# Fitting a minibinder to an Arabidopsis methyltransferase-like protein

A surface that mixes oily and charged side chains poses a chemical problem. A binder has to cover the nonpolar parts while offering partners to the polar groups it takes away from water. Here that surface belongs to a methyltransferase-like protein from Arabidopsis, possibly a single domain of it, and the binder is a helical protein of 74 residues. Every structure and effect described here is a computer prediction, not a measurement.

Target sequence: MLNHSGGSESKHCIGGVDFVTLIFTLSAVPKERMPRAIKECFAVLKPGGLLLFRDYGLYDMTMLRFEPEKRVGFREYVRSDGTLSYFFCLDTARKLFTDAGFIEVELEYCCVKAVNRRKGKDMYRVWVHGKFQKPFYN

Starting binder: SEESDDLDDVLEQVNYFMQEAGFFSVDIQLAAVDNFLKKLARMIKKLKSKKNRKKAMKVYRKLVKYRKKLKKKQ

The two are predicted to dock like this:
Amino acid sequence: MLNHSGGSESKHCIGGVDFVTLIFTLSAVPKERMPRAIKECFAVLKPGGLLLFRDYGLYDMTMLRFEPEKRVGFREYVRSDGTLSYFFCLDTARKLFTDAGFIEVELEYCCVKAVNRRKGKDMYRVWVHGKFQKPFYN
Amino acid sequence: SEESDDLDDVLEQVNYFMQEAGFFSVDIQLAAVDNFLKKLARMIKKLKSKKNRKKAMKVYRKLVKYRKKLKKKQ
Repeated sequence: MLNHSGGSESKHCIGGVDFVTLIFTLSAVPKERMPRAIKECFAVLKPGGLLLFRDYGLYDMTMLRFEPEKRVGFREYVRSDGTLSYFFCLDTARKLFTDAGFIEVELEYCCVKAVNRRKGKDMYRVWVHGKFQKPFYN
Repeated sequence: SEESDDLDDVLEQVNYFMQEAGFFSVDIQLAAVDNFLKKLARMIKKLKSKKNRKKAMKVYRKLVKYRKKLKKKQ
């Protein structure tokens, strides 16, 4: 039976964990290192365990503010302060997690409205929301 | 303001990453921490608000300490 525990679990549980979250975390990892980071998550999960994924999606309000000339790579943009930002599409997220061995349970865009902002307009955020399962082998 | 929103986005991402960092190898953690340090250093140079600069510096110093701890594990 899967044991659902929310949030950051301090769990080096014997035999792996039931649940791992990647919430606005994977986009912090350099793109070339993302496959390995996901494999590390796969390794700590029990068979049948779940990975919950949420991160910045294509057409997020912050991505839409970048001028086209600030683009420096596939889905990478230079912010006005010179830093890089990464935004996921569903196909990219699907490939990353299934290449690591996960089964896709849920994968969709989630549009979130930032109602506490008073910049004359509402701000719309687009996130990718995913649920991936480590296979039940044996 | 845009400056505050941009900073808050980066600081929130740092917070989320640090909550899960222990699952990753030292190499992955260092790569992400170095990305955050680069982002914060550049932002700190350009931040106009003293309040925002102080907030960014606090997290920057926390990451520097964490980076040193990671380097000892290599």

The binder meets the target with helix 1, helix 2 and the loop between them. Each trial makes one or more substitutions in the template, meaning the best design so far, and is compared with it. Both proteins have an F24, so it pays to watch which chain is meant.

## Helix 1 and its polar contacts

Trial 1 combines E2N and Q13L, and predicted affinity stays about level. The binder's Q13 hydrogen-bonds to target S27 and rests against A28, whereas leucine packs on the target's F24. Position 2 hardly reaches the target in either form. A salt bridge and two hydrogen bonds disappear elsewhere, so new nonpolar contact may be offsetting polar losses. The template is unchanged.

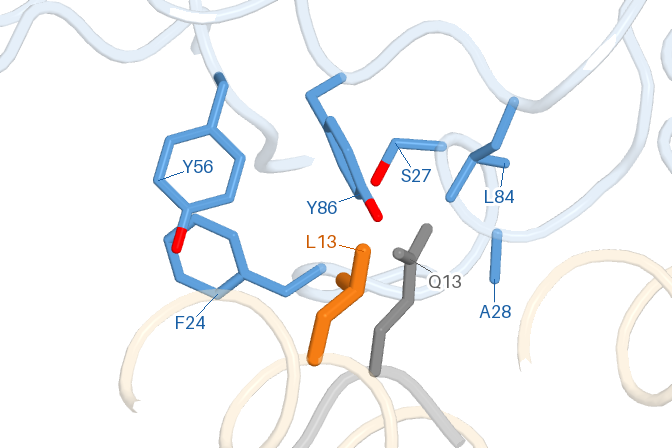
Q13L near target F24, S27 and A28, with the old side chain in gray, the new one in orange and target residues in blue. Only one of the repeated predictions is pictured each time, with dashes for its possible hydrogen bonds; the discussion ignores those that don't recur across predictions.

Trial 2, D5L, is expected to reduce affinity sharply. The binder's aspartate forms a salt bridge with target K119, which leucine cannot do, and the variant has no reliable placement on the target. Charge pairing near the start of helix 1 may help to position this template.

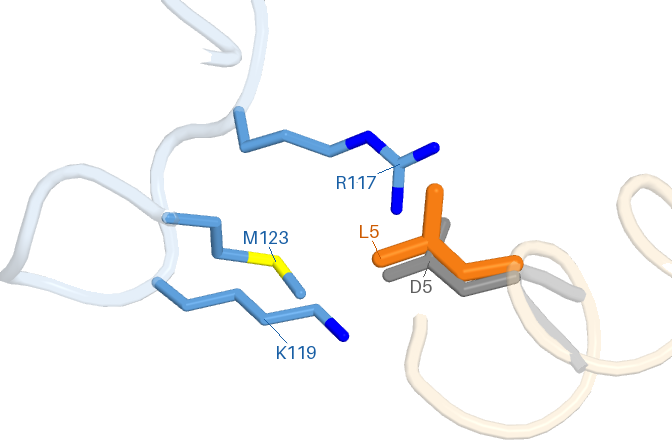
D5L overlaid on the template's pose, beside target R117, K119 and M123.

## The connecting loop

With F24T in trial 3, predicted affinity falls steeply. The binder's F24 lies against target L22, T25, A37 and C41, a largely nonpolar patch that suits an aromatic ring. Threonine is smaller and more polar, and probably cannot cover it. No dependable complex emerges.

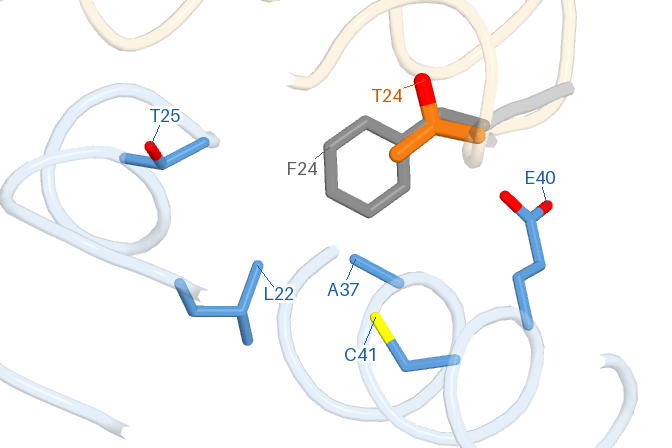
F24T superimposed on the template's pose, among target L22, T25, A37 and C41.

Next door, S25N ranks lower in trial 4. The binder's serine hydrogen-bonds to target E40 through both its backbone and its side chain. Asparagine can donate hydrogen bonds too, but its longer reach may not suit that close arrangement. The variant's position is too uncertain to check.

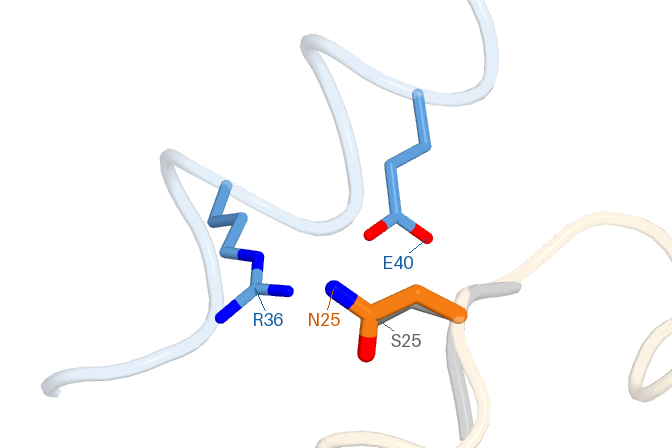
S25N laid onto the template's pose, with target R36 and E40.

## Helix 2 and the binder's N-terminus

Trial 5 makes K39M, and the predicted effect is strongly negative. The binder's K39 in helix 2 packs against target T83. Methionine keeps a long, flexible chain but has no charged tip, and the binding mode becomes uncertain. The amino group may matter, though the packing contact alone does not explain so large a drop.

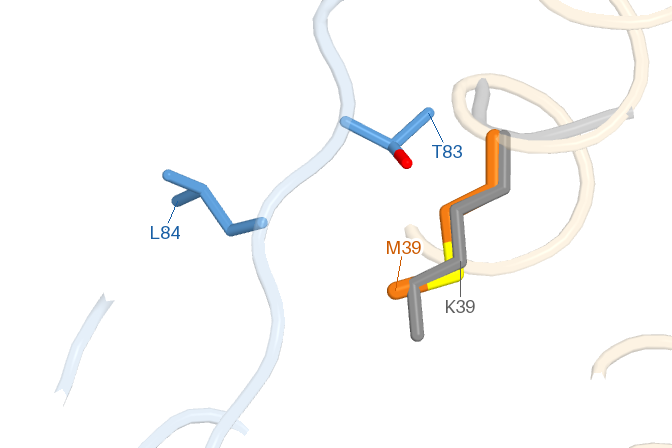
K39M placed on the template's pose, next to target T83 and L84.

In trial 6, S1R, D5E and A31K together rank lower, and the predicted placement is unreliable. In the template, binder S1 grazes target K119, D5 pairs with that lysine, and A31 sits on target P30. The new arginine and lysine could meet repulsion from target K119 and R33, while glutamate lengthens a salt-bridging side chain. Their contributions cannot be separated.

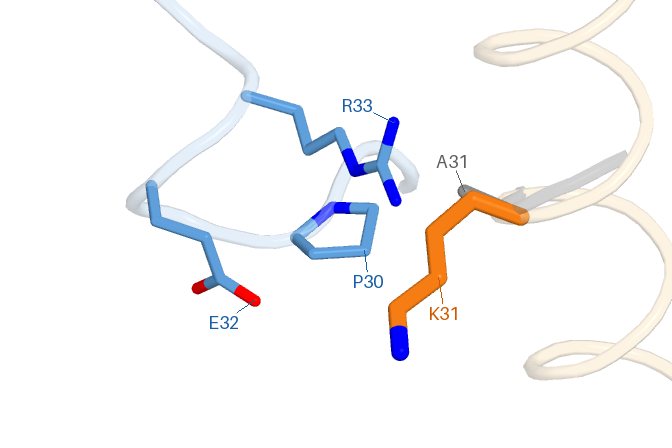
A31K overlaid on the template's pose, near target P30, E32 and R33.

## Positions 16 and 20 in helix 1

Trial 7 introduces Y16E, with an essentially neutral predicted effect. The binder's tyrosine packs on the target's F24, and glutamate does the same, presumably through its methylene groups. An aromatic ring seems dispensable here, but the template keeps its tyrosine.

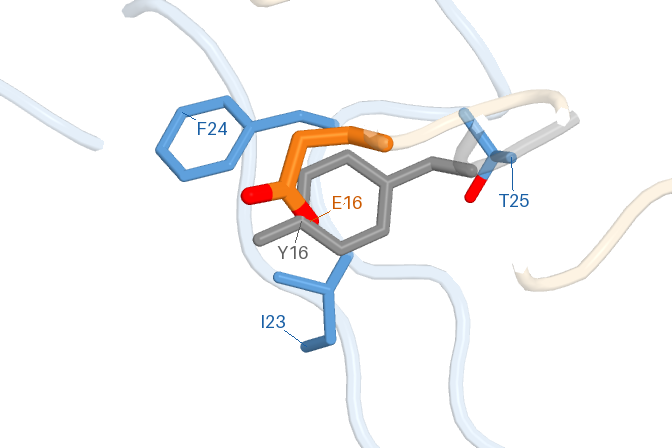
Y16E alongside target I23, F24 and T25.

E20L, S25K and A31I make up trial 8, and predicted affinity falls a long way. Leucine cannot make binder E20's hydrogen bonds to target T21 and T25. Lysine replaces the serine that holds target E40, and isoleucine adds bulk against target P30. With no trustworthy pose, the cause is unclear, although changing S25 alone was already unfavorable.

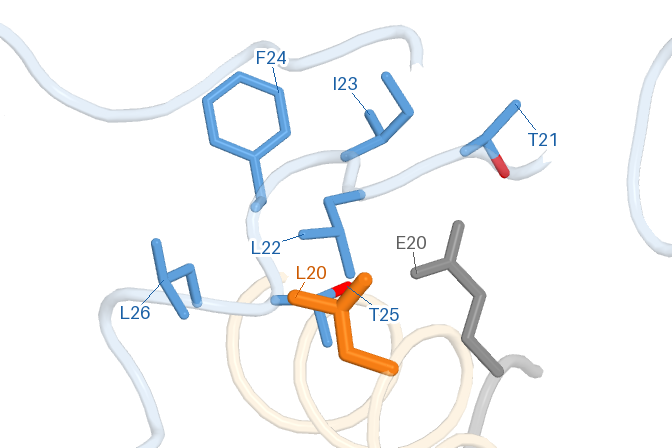
E20L superimposed on the template's pose, near target T21, I23 and T25.

Trial 9 pairs Y16N with N35Y and ranks far lower. Asparagine shortens the binder side chain that lies on the target's F24, while tyrosine replaces an amide that hydrogen-bonds to the backbone of target A28. The prediction settles on no clear arrangement. Position 16 tolerates glutamate, which casts some suspicion on the bulky ring at 35, but neither substitution is tested alone.

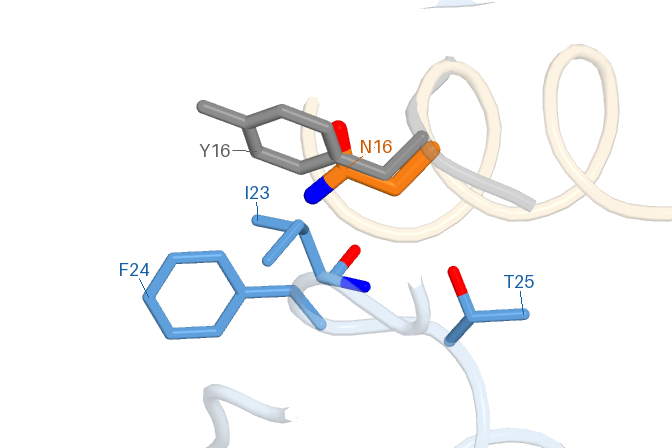
Y16N laid onto the template's pose, with target I23, F24 and T25.

Trial 10, E20A, is expected to enhance affinity. The binder's glutamate hydrogen-bonds to target T21 and T25, whereas alanine only brushes them, and binder K46 also loses its packing on target D81. Lost contacts do not explain a gain. Perhaps, in this pose, those hydrogen bonds fail to repay the cost of pulling a carboxylate out of water. Alanine also favors helices. E20A is carried forward in the new template.

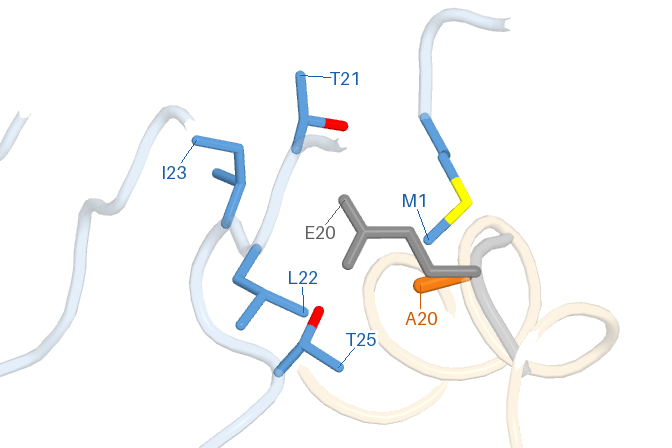
E20A beside target T21, I23 and T25.

Trial 11 brings E2W, Y16V and M43N, and the predicted effect is heavily negative, with no well-defined complex. Binder E2 is only just in reach of target R118, but Y16 now packs on target I23 and F24, and M43 on target D81. The shorter valine and asparagine may give up that packing, and valine is a poor helix former. The tryptophan could contribute as well.

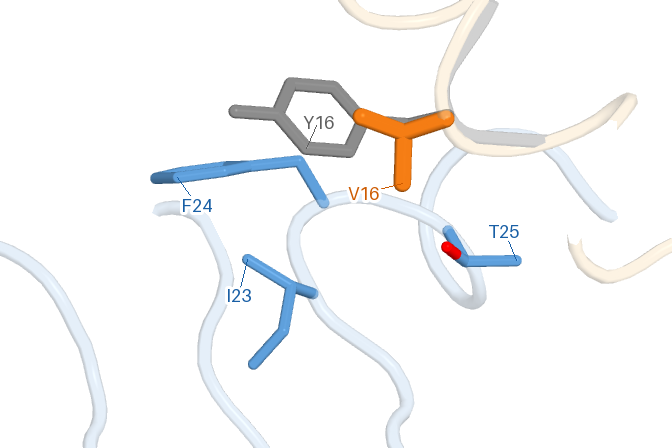
Y16V near target I23, F24 and T25.

When trial 12 combines Q13L and A20M, predicted affinity falls. The leucine loses the hydrogen bond to target S27 and makes only glancing contacts, while the methionine packs on target T21. The binder shifts, its F17 meets target A28, and its D27 loses a salt bridge to target R36. Q13L was part of a neutral pair earlier, so methionine may be driving the shift, though the template has changed since then.

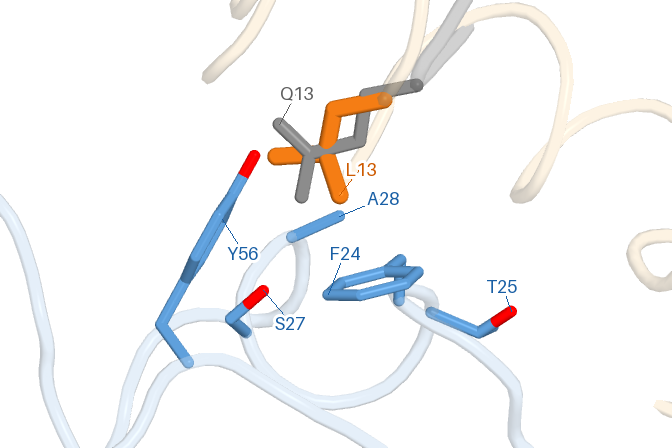
Q13L among target F24, S27, A28 and Y56.

## The start of helix 2 and the neighboring loop

A31L, alone in trial 13, ranks much lower. The binder's alanine fits against target P30 and R33, but leucine keeps only R33. Again the binder moves, and its D27 parts from target R36. The likely reading is that this pose leaves little room at position 31.

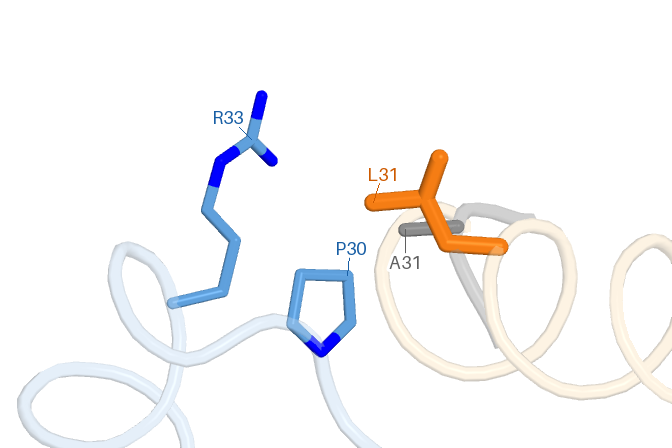
A31L facing target P30 and R33.

Trial 14 applies E3Y, D27E and I28P, which are expected to reduce affinity greatly. Binder E3 has no lasting target contact, D27 pairs with target R36, and I28 packs on target V29, R33 and R36. Glutamate keeps the charge but alters its reach, while proline removes a branched side chain and may distort the helix. Either is a plausible cause, but no firm pose is available to decide.

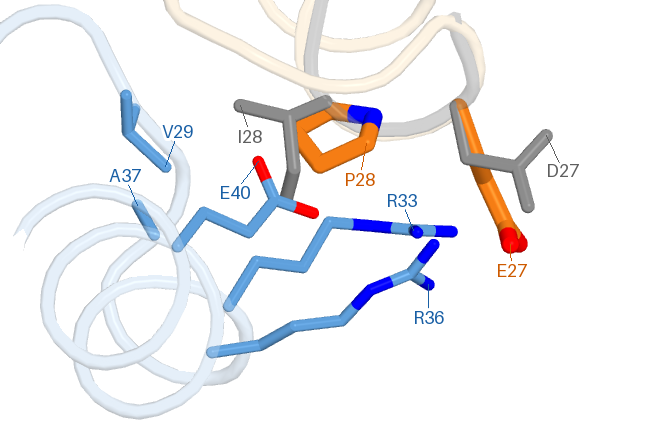
I28P and D27E overlaid on the template's pose, with target V29, R33 and R36.

For F24Q, N35M and K46Y in trial 15, predicted affinity drops severely and the binder's placement is unresolved. Binder N35 and K46 make only marginal contact in this template, whereas its F24 packs on target T25, A37 and C41. A polar amide is a poor match for that patch. The result agrees with F24T, although the other two substitutions may share responsibility.

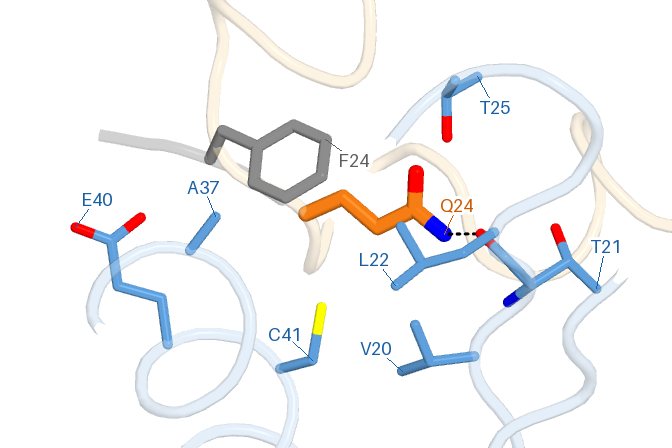
F24Q among target L22, T25, A37 and C41.

## Positions 13 and 31 and their surroundings

Trial 16 joins E2D to Q13R, and predicted affinity rises. Arginine keeps the glutamine's hydrogen bond to target S27, packs on target Y56 and reaches the backbone of target Y86. Its long chain and flat, hydrogen-donating tip suit such aromatic and polar surroundings. Binder D9 gains a salt bridge to target R65 and binder E12 a hydrogen bond to target Y56, while some packing on target I23 and T25 is lost. Binder D2 has no steady contact, so arginine is the likelier contributor, though it is not tested alone. Both substitutions enter the template.

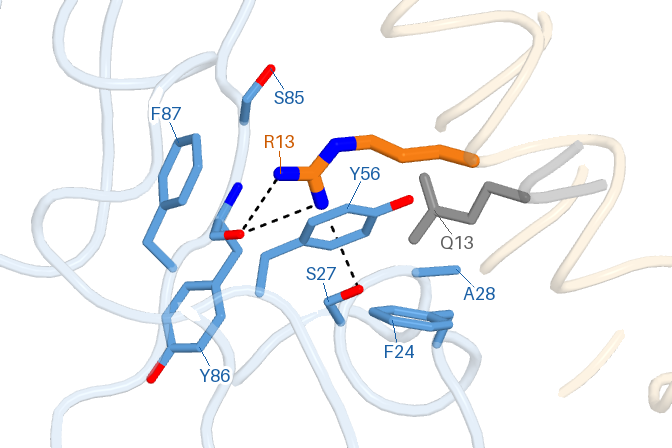
Q13R with target S27, Y56 and Y86.

Trial 17 is A31D, and its predicted effect is strongly negative. The aspartate keeps alanine's contact with target P30 and forms a salt bridge with target R33. Binder D27 also regains its pairing with target R36, and binder F24 picks up target V29, but binder I28 loses its packing on R33. These contacts do not readily explain the drop. The extra size and partly buried charge may cost more than the salt bridge returns in this pose.

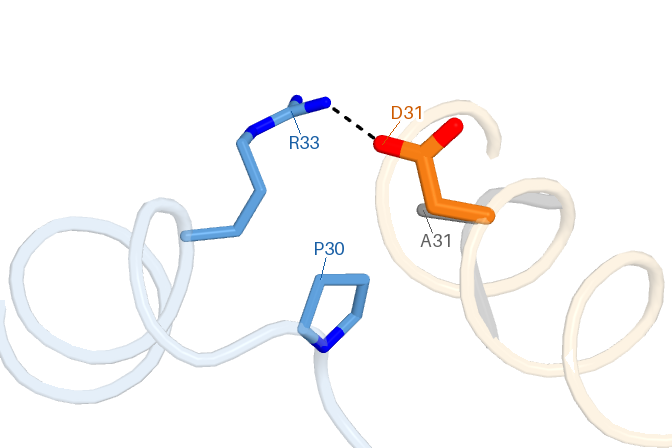
A31D next to target P30 and R33.

In trial 18, A20E, A31D and A32I together rank higher. The binder shifts, and its I32 packs on target T25 and V29, where alanine had touched A28. Binder D31 again meets target P30 and R33, while the restored E20 now lies against target M1. Binder R13 trades the backbone of target Y86 for that of target F24, and binder Y16 hydrogen-bonds to the backbone of target T21. The contacts that binder D9 and E12 gained in trial 16 are lost.

The aspartate that was costly alone is thus accommodated once positions 20 and 32 change too. Isoleucine's nonpolar packing may support a pose that suits both acids, but its role is not isolated. All three substitutions are kept.

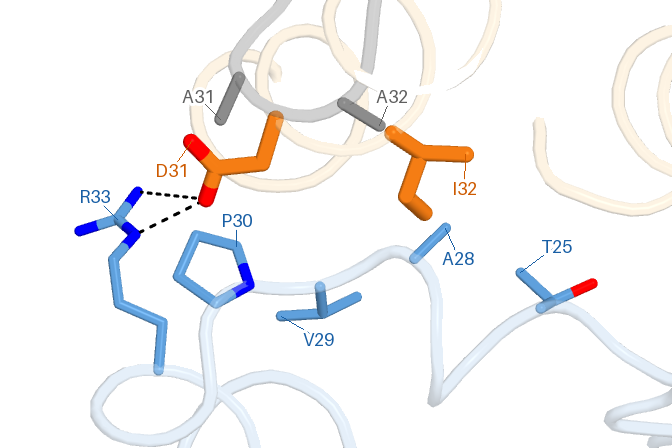
A31D and A32I against target T25, V29, P30 and R33.

## What this target wants from a binder

The design from trial 18 is the best overall. It ranks far higher than the start, and its interface is predicted with confidence. It carries E2D, Q13R, A31D and A32I, with position 20 back at glutamate.

Final binder: SDESDDLDDVLERVNYFMQEAGFFSVDIQLDIVDNFLKKLARMIKKLKSKKNRKKAMKVYRKLVKYRKKLKKKQ

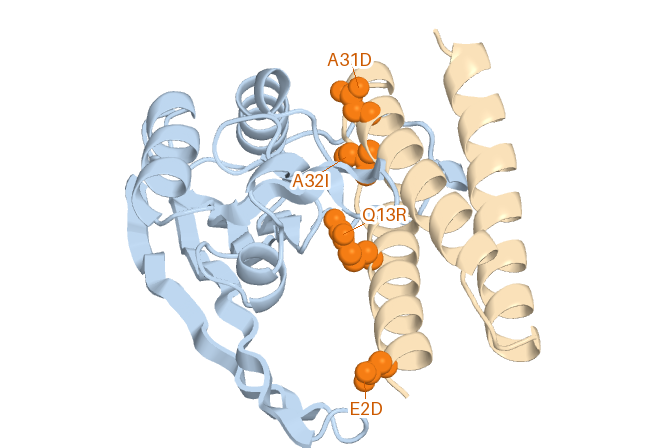
The whole final complex, with the target in pale blue, the binder in pale orange and side chains that differ from the start as orange spheres.

The predictions favor a nonpolar anchor bordered by well-placed polar groups. In the binder's loop, F24 covers target L22, A37 and C41, with F23 beside it on target V20 and V44. Position 25 favors serine, whose small hydroxyl side chain reaches target E40.

In helix 2, the favored pattern sets the acidic D27 and D31 opposite target R36 and R33, the branched I28 and I32 on target A37 and V29, and K39 at target T83. In helix 1, it places arginine at 13, near target F24, S27 and Y56. Position 16 appears more forgiving, accepting glutamate in the starting design.

The predictions argue against small or polar replacements for binder F24, a larger residue at 25, and loss of the lysine at 39. They also disfavor leucine for D5, at least in the starting pose. Positions 20 and 31 depend on context: alanine is preferred at both in the earlier templates, and the acids are favored only together with I32. Adding bulk or a salt bridge at 31 without regard to its neighbors is expected to reduce affinity.